# Reshaping a nanobody's interface with a Parvularcula TIGR02301 family protein

The starting design was a 118-residue nanobody (VHH) modelled against a mostly helical patch of a TIGR02301 family protein from Parvularcula.

Target sequence: MRRTGILWLLAAGLIGGLAPPAAAQIEAREAFMERQDLLVRLAGHFGALHRLDQLCGRGYEDDRFRKRMREIVPLEVPMGATRLDMVEAFNTGYRNMSRVYLSCSAEAAAAYESEARESLSVVDRLARPFQRQRQE

Starting nanobody: QVQLVESGGGLVQAGGSLRLSCAASRSISSFFLMGWYRQAPGKQRELVADIFSGGSTYYADSVKGRFTIARDNAKNTAYLQMNSLKPEDTAVYYCNAGPRSDPLTELWGQGTQVTVSS

Structure prediction before any mutation:
Amino acid sequence: MRRTGILWLLAAGLIGGLAPPAAAQIEAREAFMERQDLLVRLAGHFGALHRLDQLCGRGYEDDRFRKRMREIVPLEVPMGATRLDMVEAFNTGYRNMSRVYLSCSAEAAAAYESEARESLSVVDRLARPFQRQRQE
Amino acid sequence: QVQLVESGGGLVQAGGSLRLSCAASRSISSFFLMGWYRQAPGKQRELVADIFSGGSTYYADSVKGRFTIARDNAKNTAYLQMNSLKPEDTAVYYCNAGPRSDPLTELWGQGTQVTVSS
């Protein structure tokens, strides 16, 4: 009798061929929904950073966050509603920064640092899928 | 609703030139980026050239030195000048644009056929 593979088969239903327990299905759905939410949040932060980069840099030629997001979206979410939500979140984050900040100011620079810090936090959470124990 | 309409495609012999145009239904000053993609039969669509509103350009390695992208705000048009055409440049060419307010949104034209005969 082997490790994880056999344990899952036994858990899945030798005694009745049963589906996984309801608790395991709820946990899997919650993990999927968290991942989708984190991807949409990341897109929003990248949209904000894209605008703040332009404001304090070379204008429309500052393209690193938009270009990176265009690379990430088809790899992480090849299809489905989450792709559309990520596009909308990016554009909303961009428009919000455009509405609030008209030039490179101390407040715009502080907003950049805040958005960058929050985006790194989201990346850290995306790198830990299905963690069963939070070390926090 | 913004529309992009390509023109200037056609049949040309190898070594020839074509100039593609992309007319927009609104001012191209509302775009931070315009570009050209192409798709040969059975292949994936590939980026050919981009031009940013600030004037910076990008070219795929396969077209560098032969193709030139430009934008003309007064004529509301982006151009792709294609020189020294090769049979492998044969494809449908698509105009693409990035709106300033919605920079992750992609706007596409219907495409124009370019055929380069040997």

No experiments stand behind these structures or binding outcomes; all are predictions. Numbering runs sequentially along each chain, with no antibody scheme applied.

CDR3 supplied most of the contacts. Its P103 sat against target H50, F90 and Y94, and its L104 against target M69, R70, V87 and F90. Binder D102 and E106 formed salt bridges with target R95 and R70, respectively. Binder T105 and the L104 backbone hydrogen-bonded to target N91, and binder R100 to target Y60.

Elsewhere, F32 of CDR1 lay against target Y60 and R66, and framework Y37 hydrogen-bonded to target R70. In CDR2, F52 touched target E61 and D63, while S56 hydrogen-bonded to E61.

## F32Y

The predicted effect of F32Y was a decline in affinity from the starting design. The tyrosine kept this CDR1 position's contacts with target Y60 and R66 and added a hydrogen bond to R66, but binder L104 lost its contact with target R70. The new bond may have come at the cost of a shift elsewhere. The starting design remained the current lead.

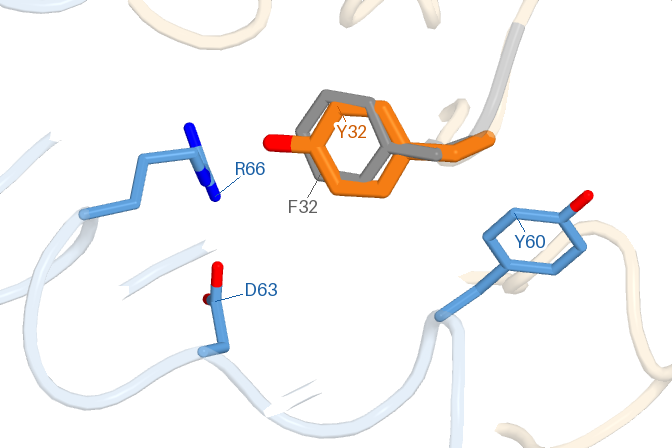
F32Y beside target Y60, D63 and R66, with the old side chain in gray, the new one in orange and target residues in blue. In every panel, a dashed line is a polar contact in that particular model; a bond that most other predictions lack is treated as absent in the text.

## S101W

With S101W in CDR3, predicted affinity was greatly lowered relative to the current lead. The serine had only grazed target N91, Y94 and R95, and the tryptophan design could not be placed reliably on the target. Even a lightly engaged position may lack room for an indole ring.

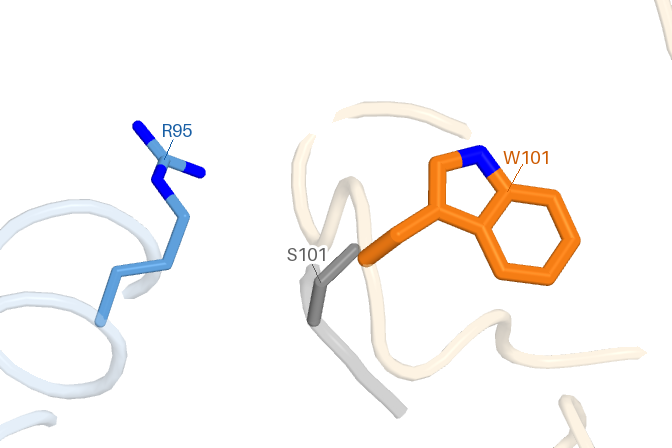
S101W laid onto the earlier design's pose, near target R95.

## D102R

When D102R was made, the nanobody was predicted to bind far worse. The CDR3 aspartate had rested against target N91 and paired with R95, whereas the arginine design had no dependable binding mode. Losing that salt bridge was a likely cause, and a positive charge near R95 may have added repulsion.

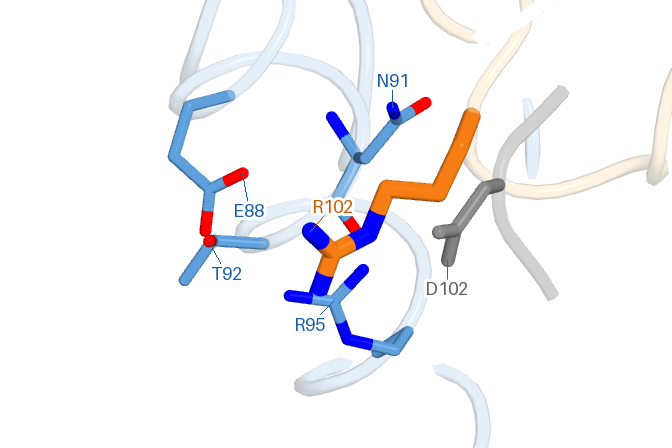
D102R overlaid on the earlier design's pose, with target E88, N91, T92 and R95.

## G55Y

The G55Y design was expected to lose a great deal of affinity. This CDR2 glycine had made no consistent contact with the target, so lost contacts did not explain why the modelled complex became uncertain. Glycine allows backbone angles that other residues resist, and the loop may have needed that freedom.

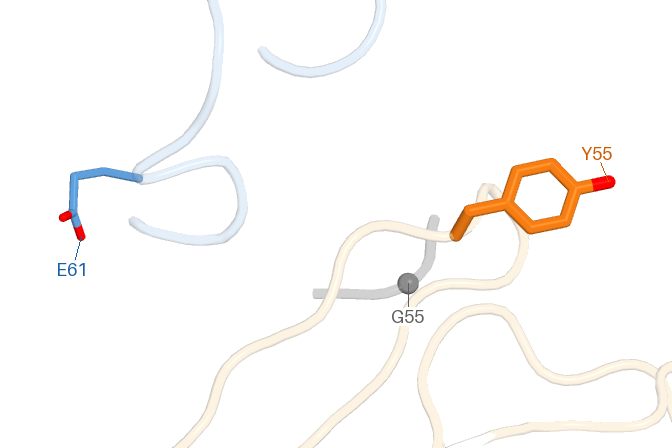
G55Y shown with target E61.

## L33W

For L33W, the prediction was a steep decline from the current lead. The CDR1 leucine had just brushed target R66, and no convincing complex emerged with tryptophan. The larger ring may have crowded the interface or the nanobody's own loops.

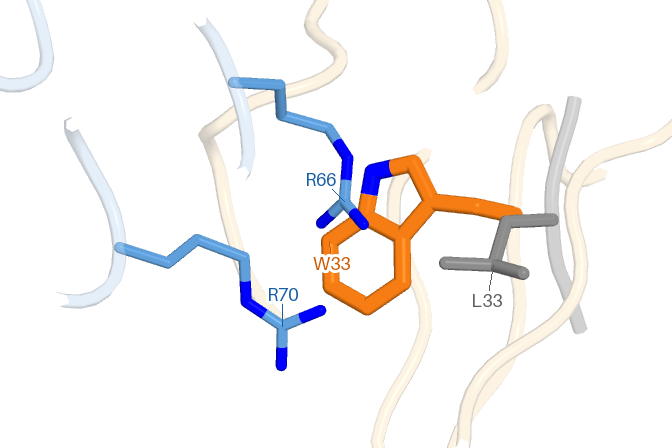
L33W shown with target R66 and R70.

## R100Y

The replacement R100Y sharply lowered the computed affinity. In CDR3, the arginine had both lain against target Y60 and hydrogen-bonded to it, while the tyrosine design found no reliable placement. A rigid phenol probably could not reproduce the reach and bonding geometry of arginine.

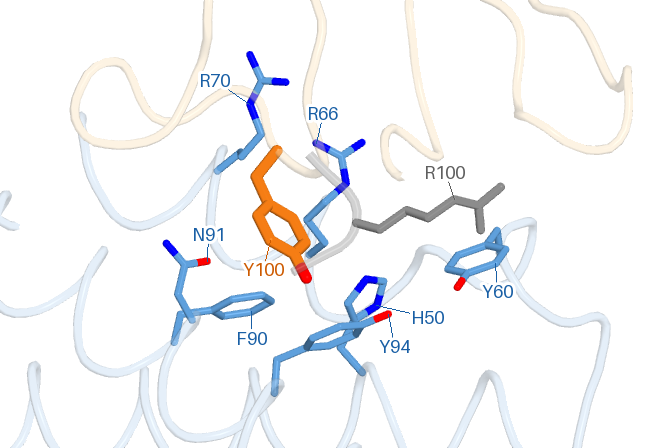
R100Y superimposed on the earlier design's pose, with target residues including Y60, R66 and Y94.

## T105M

With T105M in place, the nanobody was predicted to bind much more weakly. The CDR3 threonine had hydrogen-bonded to target N91, and the methionine design's position on the target was uncertain. Methionine has no hydroxyl, so the missing polar contact was a plausible cause.

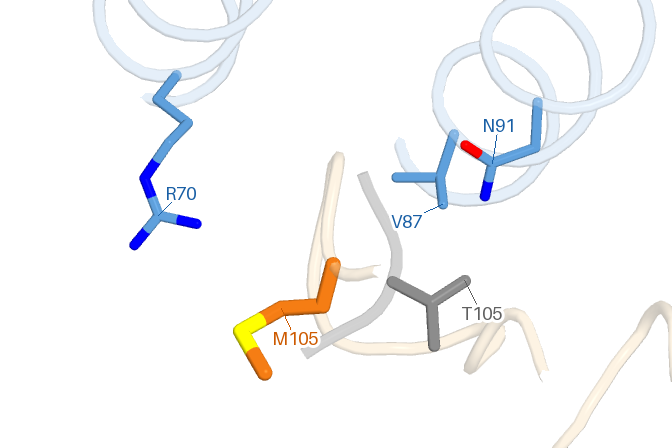
T105M shown with target R70, V87 and N91.

## D102I

The D102I design suffered a large loss of predicted affinity. Isoleucine could not replace the aspartate's salt bridge to target R95, and no trustworthy complex was obtained. Since a neutral side chain fared badly here just as a positive one had, the acidic group itself seemed to matter.

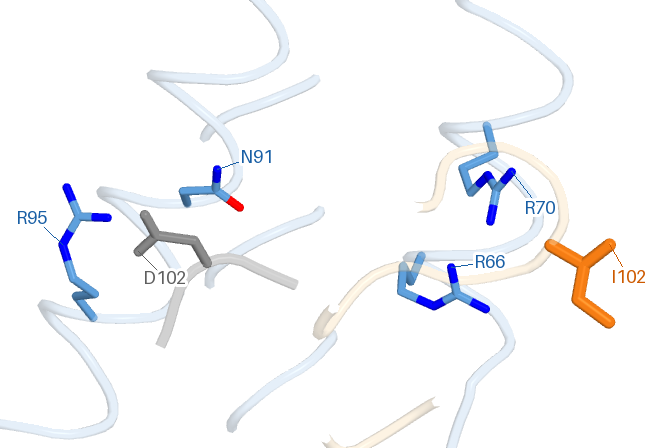
D102I laid onto the earlier design's pose, with target R66, R70, N91 and R95.

## P103W

The computed result for P103W was a large drop from the current lead. The CDR3 proline had nestled against the rings of target H50, F90 and Y94, but the tryptophan design had no well-defined fit. The replacement added bulk and removed a backbone constraint, and either could have disturbed the loop.

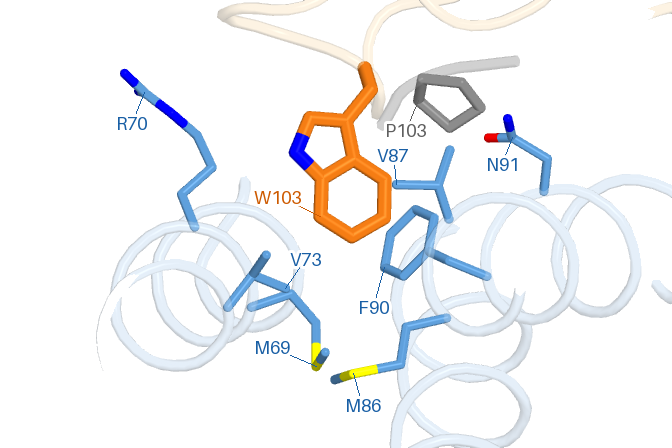
P103W among target residues including M69, M86, V87 and F90.

## P103M

Relative to the current lead, P103M left predicted affinity far lower. Methionine is hydrophobic and flexible, yet no credible arrangement took the place of proline's contacts with target H50, F90 and Y94. This suggested that hydrophobicity alone was not enough there.

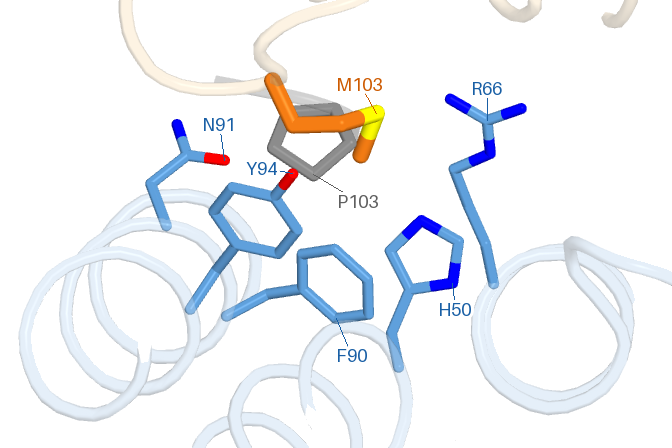
P103M shown with target H50, R66, F90, N91 and Y94.

## T105G

Once T105G was made, modelled binding was far worse. Glycine removed the side chain at a position that had hydrogen-bonded to target N91, and the nanobody's placement became doubtful. Both a longer and a smaller residue had now fared poorly, consistent with a need for threonine's hydroxyl or its branched shape.

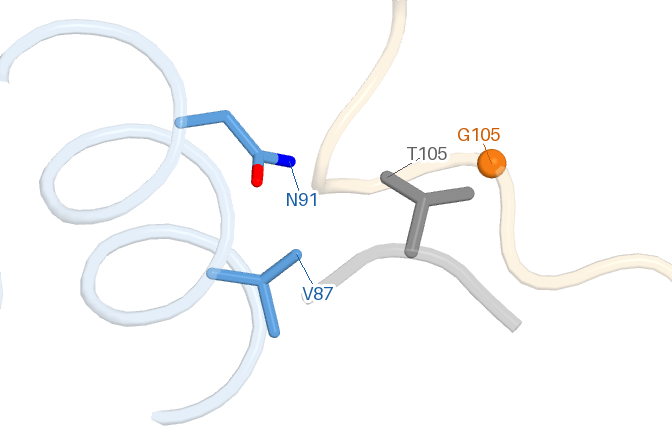
T105G overlaid on the earlier design's pose, beside target V87 and N91.

## P103I

The P103I design was predicted to lose much of its affinity. The fit against target H50, F90 and Y94 again gave way to an unreliable complex. With aromatic, flexible and branched replacements all disfavored, proline's compact ring and its hold on the backbone looked important. The starting design was still the current lead.

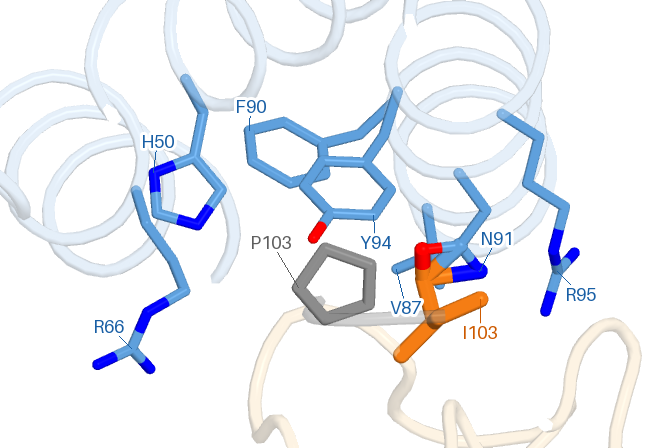
P103I among target residues including H50, F90 and Y94.

## F52Y

The prediction for F52Y was an improvement in affinity over the current lead. The CDR2 phenylalanine had rested against target E61 and D63, and tyrosine stayed against D63 while adding a hydrogen bond to it. The hydroxyl probably suited this acidic patch because it supplied a donor without giving up the ring. F52Y was carried forward.

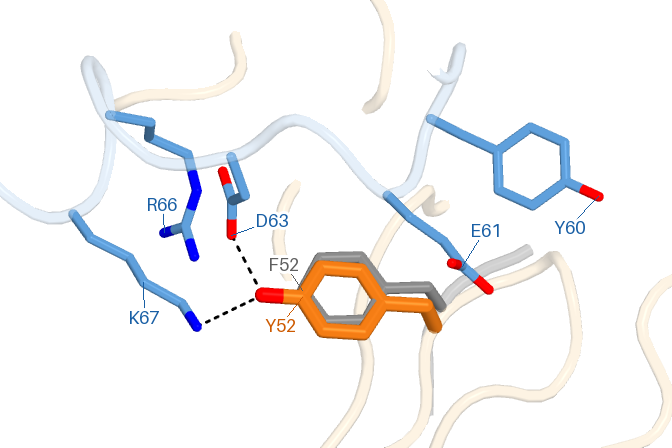
F52Y shown with target Y60, E61, D63, R66 and K67.

## Y58D

Adding Y58D raised predicted affinity above that of the F52Y lead. The CDR2 tyrosine had had no persistent partner on the target, whereas aspartate formed a salt bridge with target K67. The gain likely came from giving an idle position a charge complementary to its neighbor. F52Y/Y58D became the current lead.

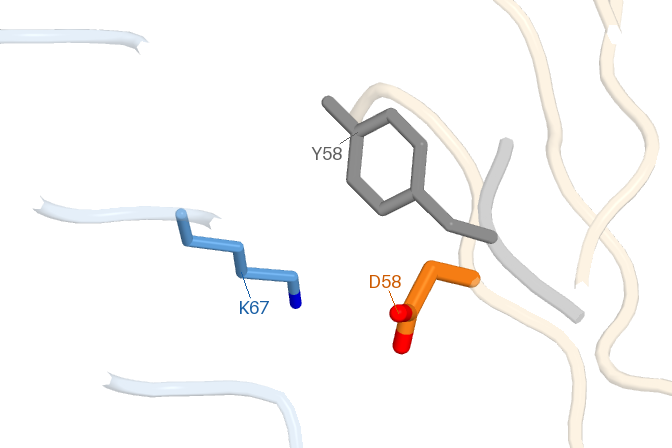
Y58D shown with target K67.

## Y52R

When Y52R was made in the current lead, the nanobody was expected to bind far worse. In that lead, binder Y52 had touched target E61 and D63 and hydrogen-bonded to both D63 and K67. Arginine stayed against E61 and bonded to its backbone, but lost the tyrosine's hydrogen bonds and brought a positive charge close to K67.

The changes also spread. Binder F32 left target R66 for H50 and D63, and binder R100 lost its hold on target Y60. Despite the acidic residues nearby, K67 probably made this a poor place for a cation. Y52 was retained.

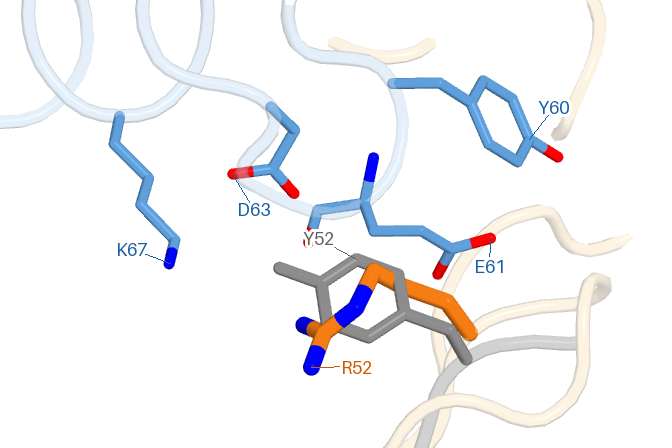
Y52R shown with target Y60, E61, D63 and K67.

## The final design and what this target wants

The best design overall was F52Y/Y58D, which had a confidently modelled interface and was predicted to bind far better than the starting nanobody.

Final sequence: QVQLVESGGGLVQAGGSLRLSCAASRSISSFFLMGWYRQAPGKQRELVADIYSGGSTDYADSVKGRFTIARDNAKNTAYLQMNSLKPEDTAVYYCNAGPRSDPLTELWGQGTQVTVSS

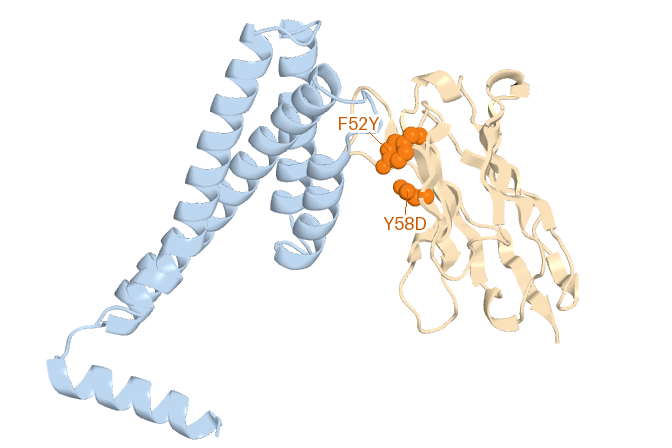
The whole final complex, with the target in pale blue, the binder in pale orange and the F52Y/Y58D side chains as orange spheres.

The predictions favored keeping CDR3 as it began: proline at 103 against target H50, F90 and Y94, aspartate at 102 for target R95, threonine at 105 for target N91, arginine at 100 for target Y60, and the small serine at 101. Binder L104, E106, Y37 and S56 also carried contacts, although no replacement tested them.

The predicted gains lay in CDR2, where the target's D63 and K67 were best met by a hydroxyl-bearing aromatic ring at binder position 52 and an acidic side chain at 58. The predictions argued against arginine at binder positions 52 and 102, large aromatics at 33, 55 and 101, and tyrosine in place of F32, even with its extra hydrogen bond.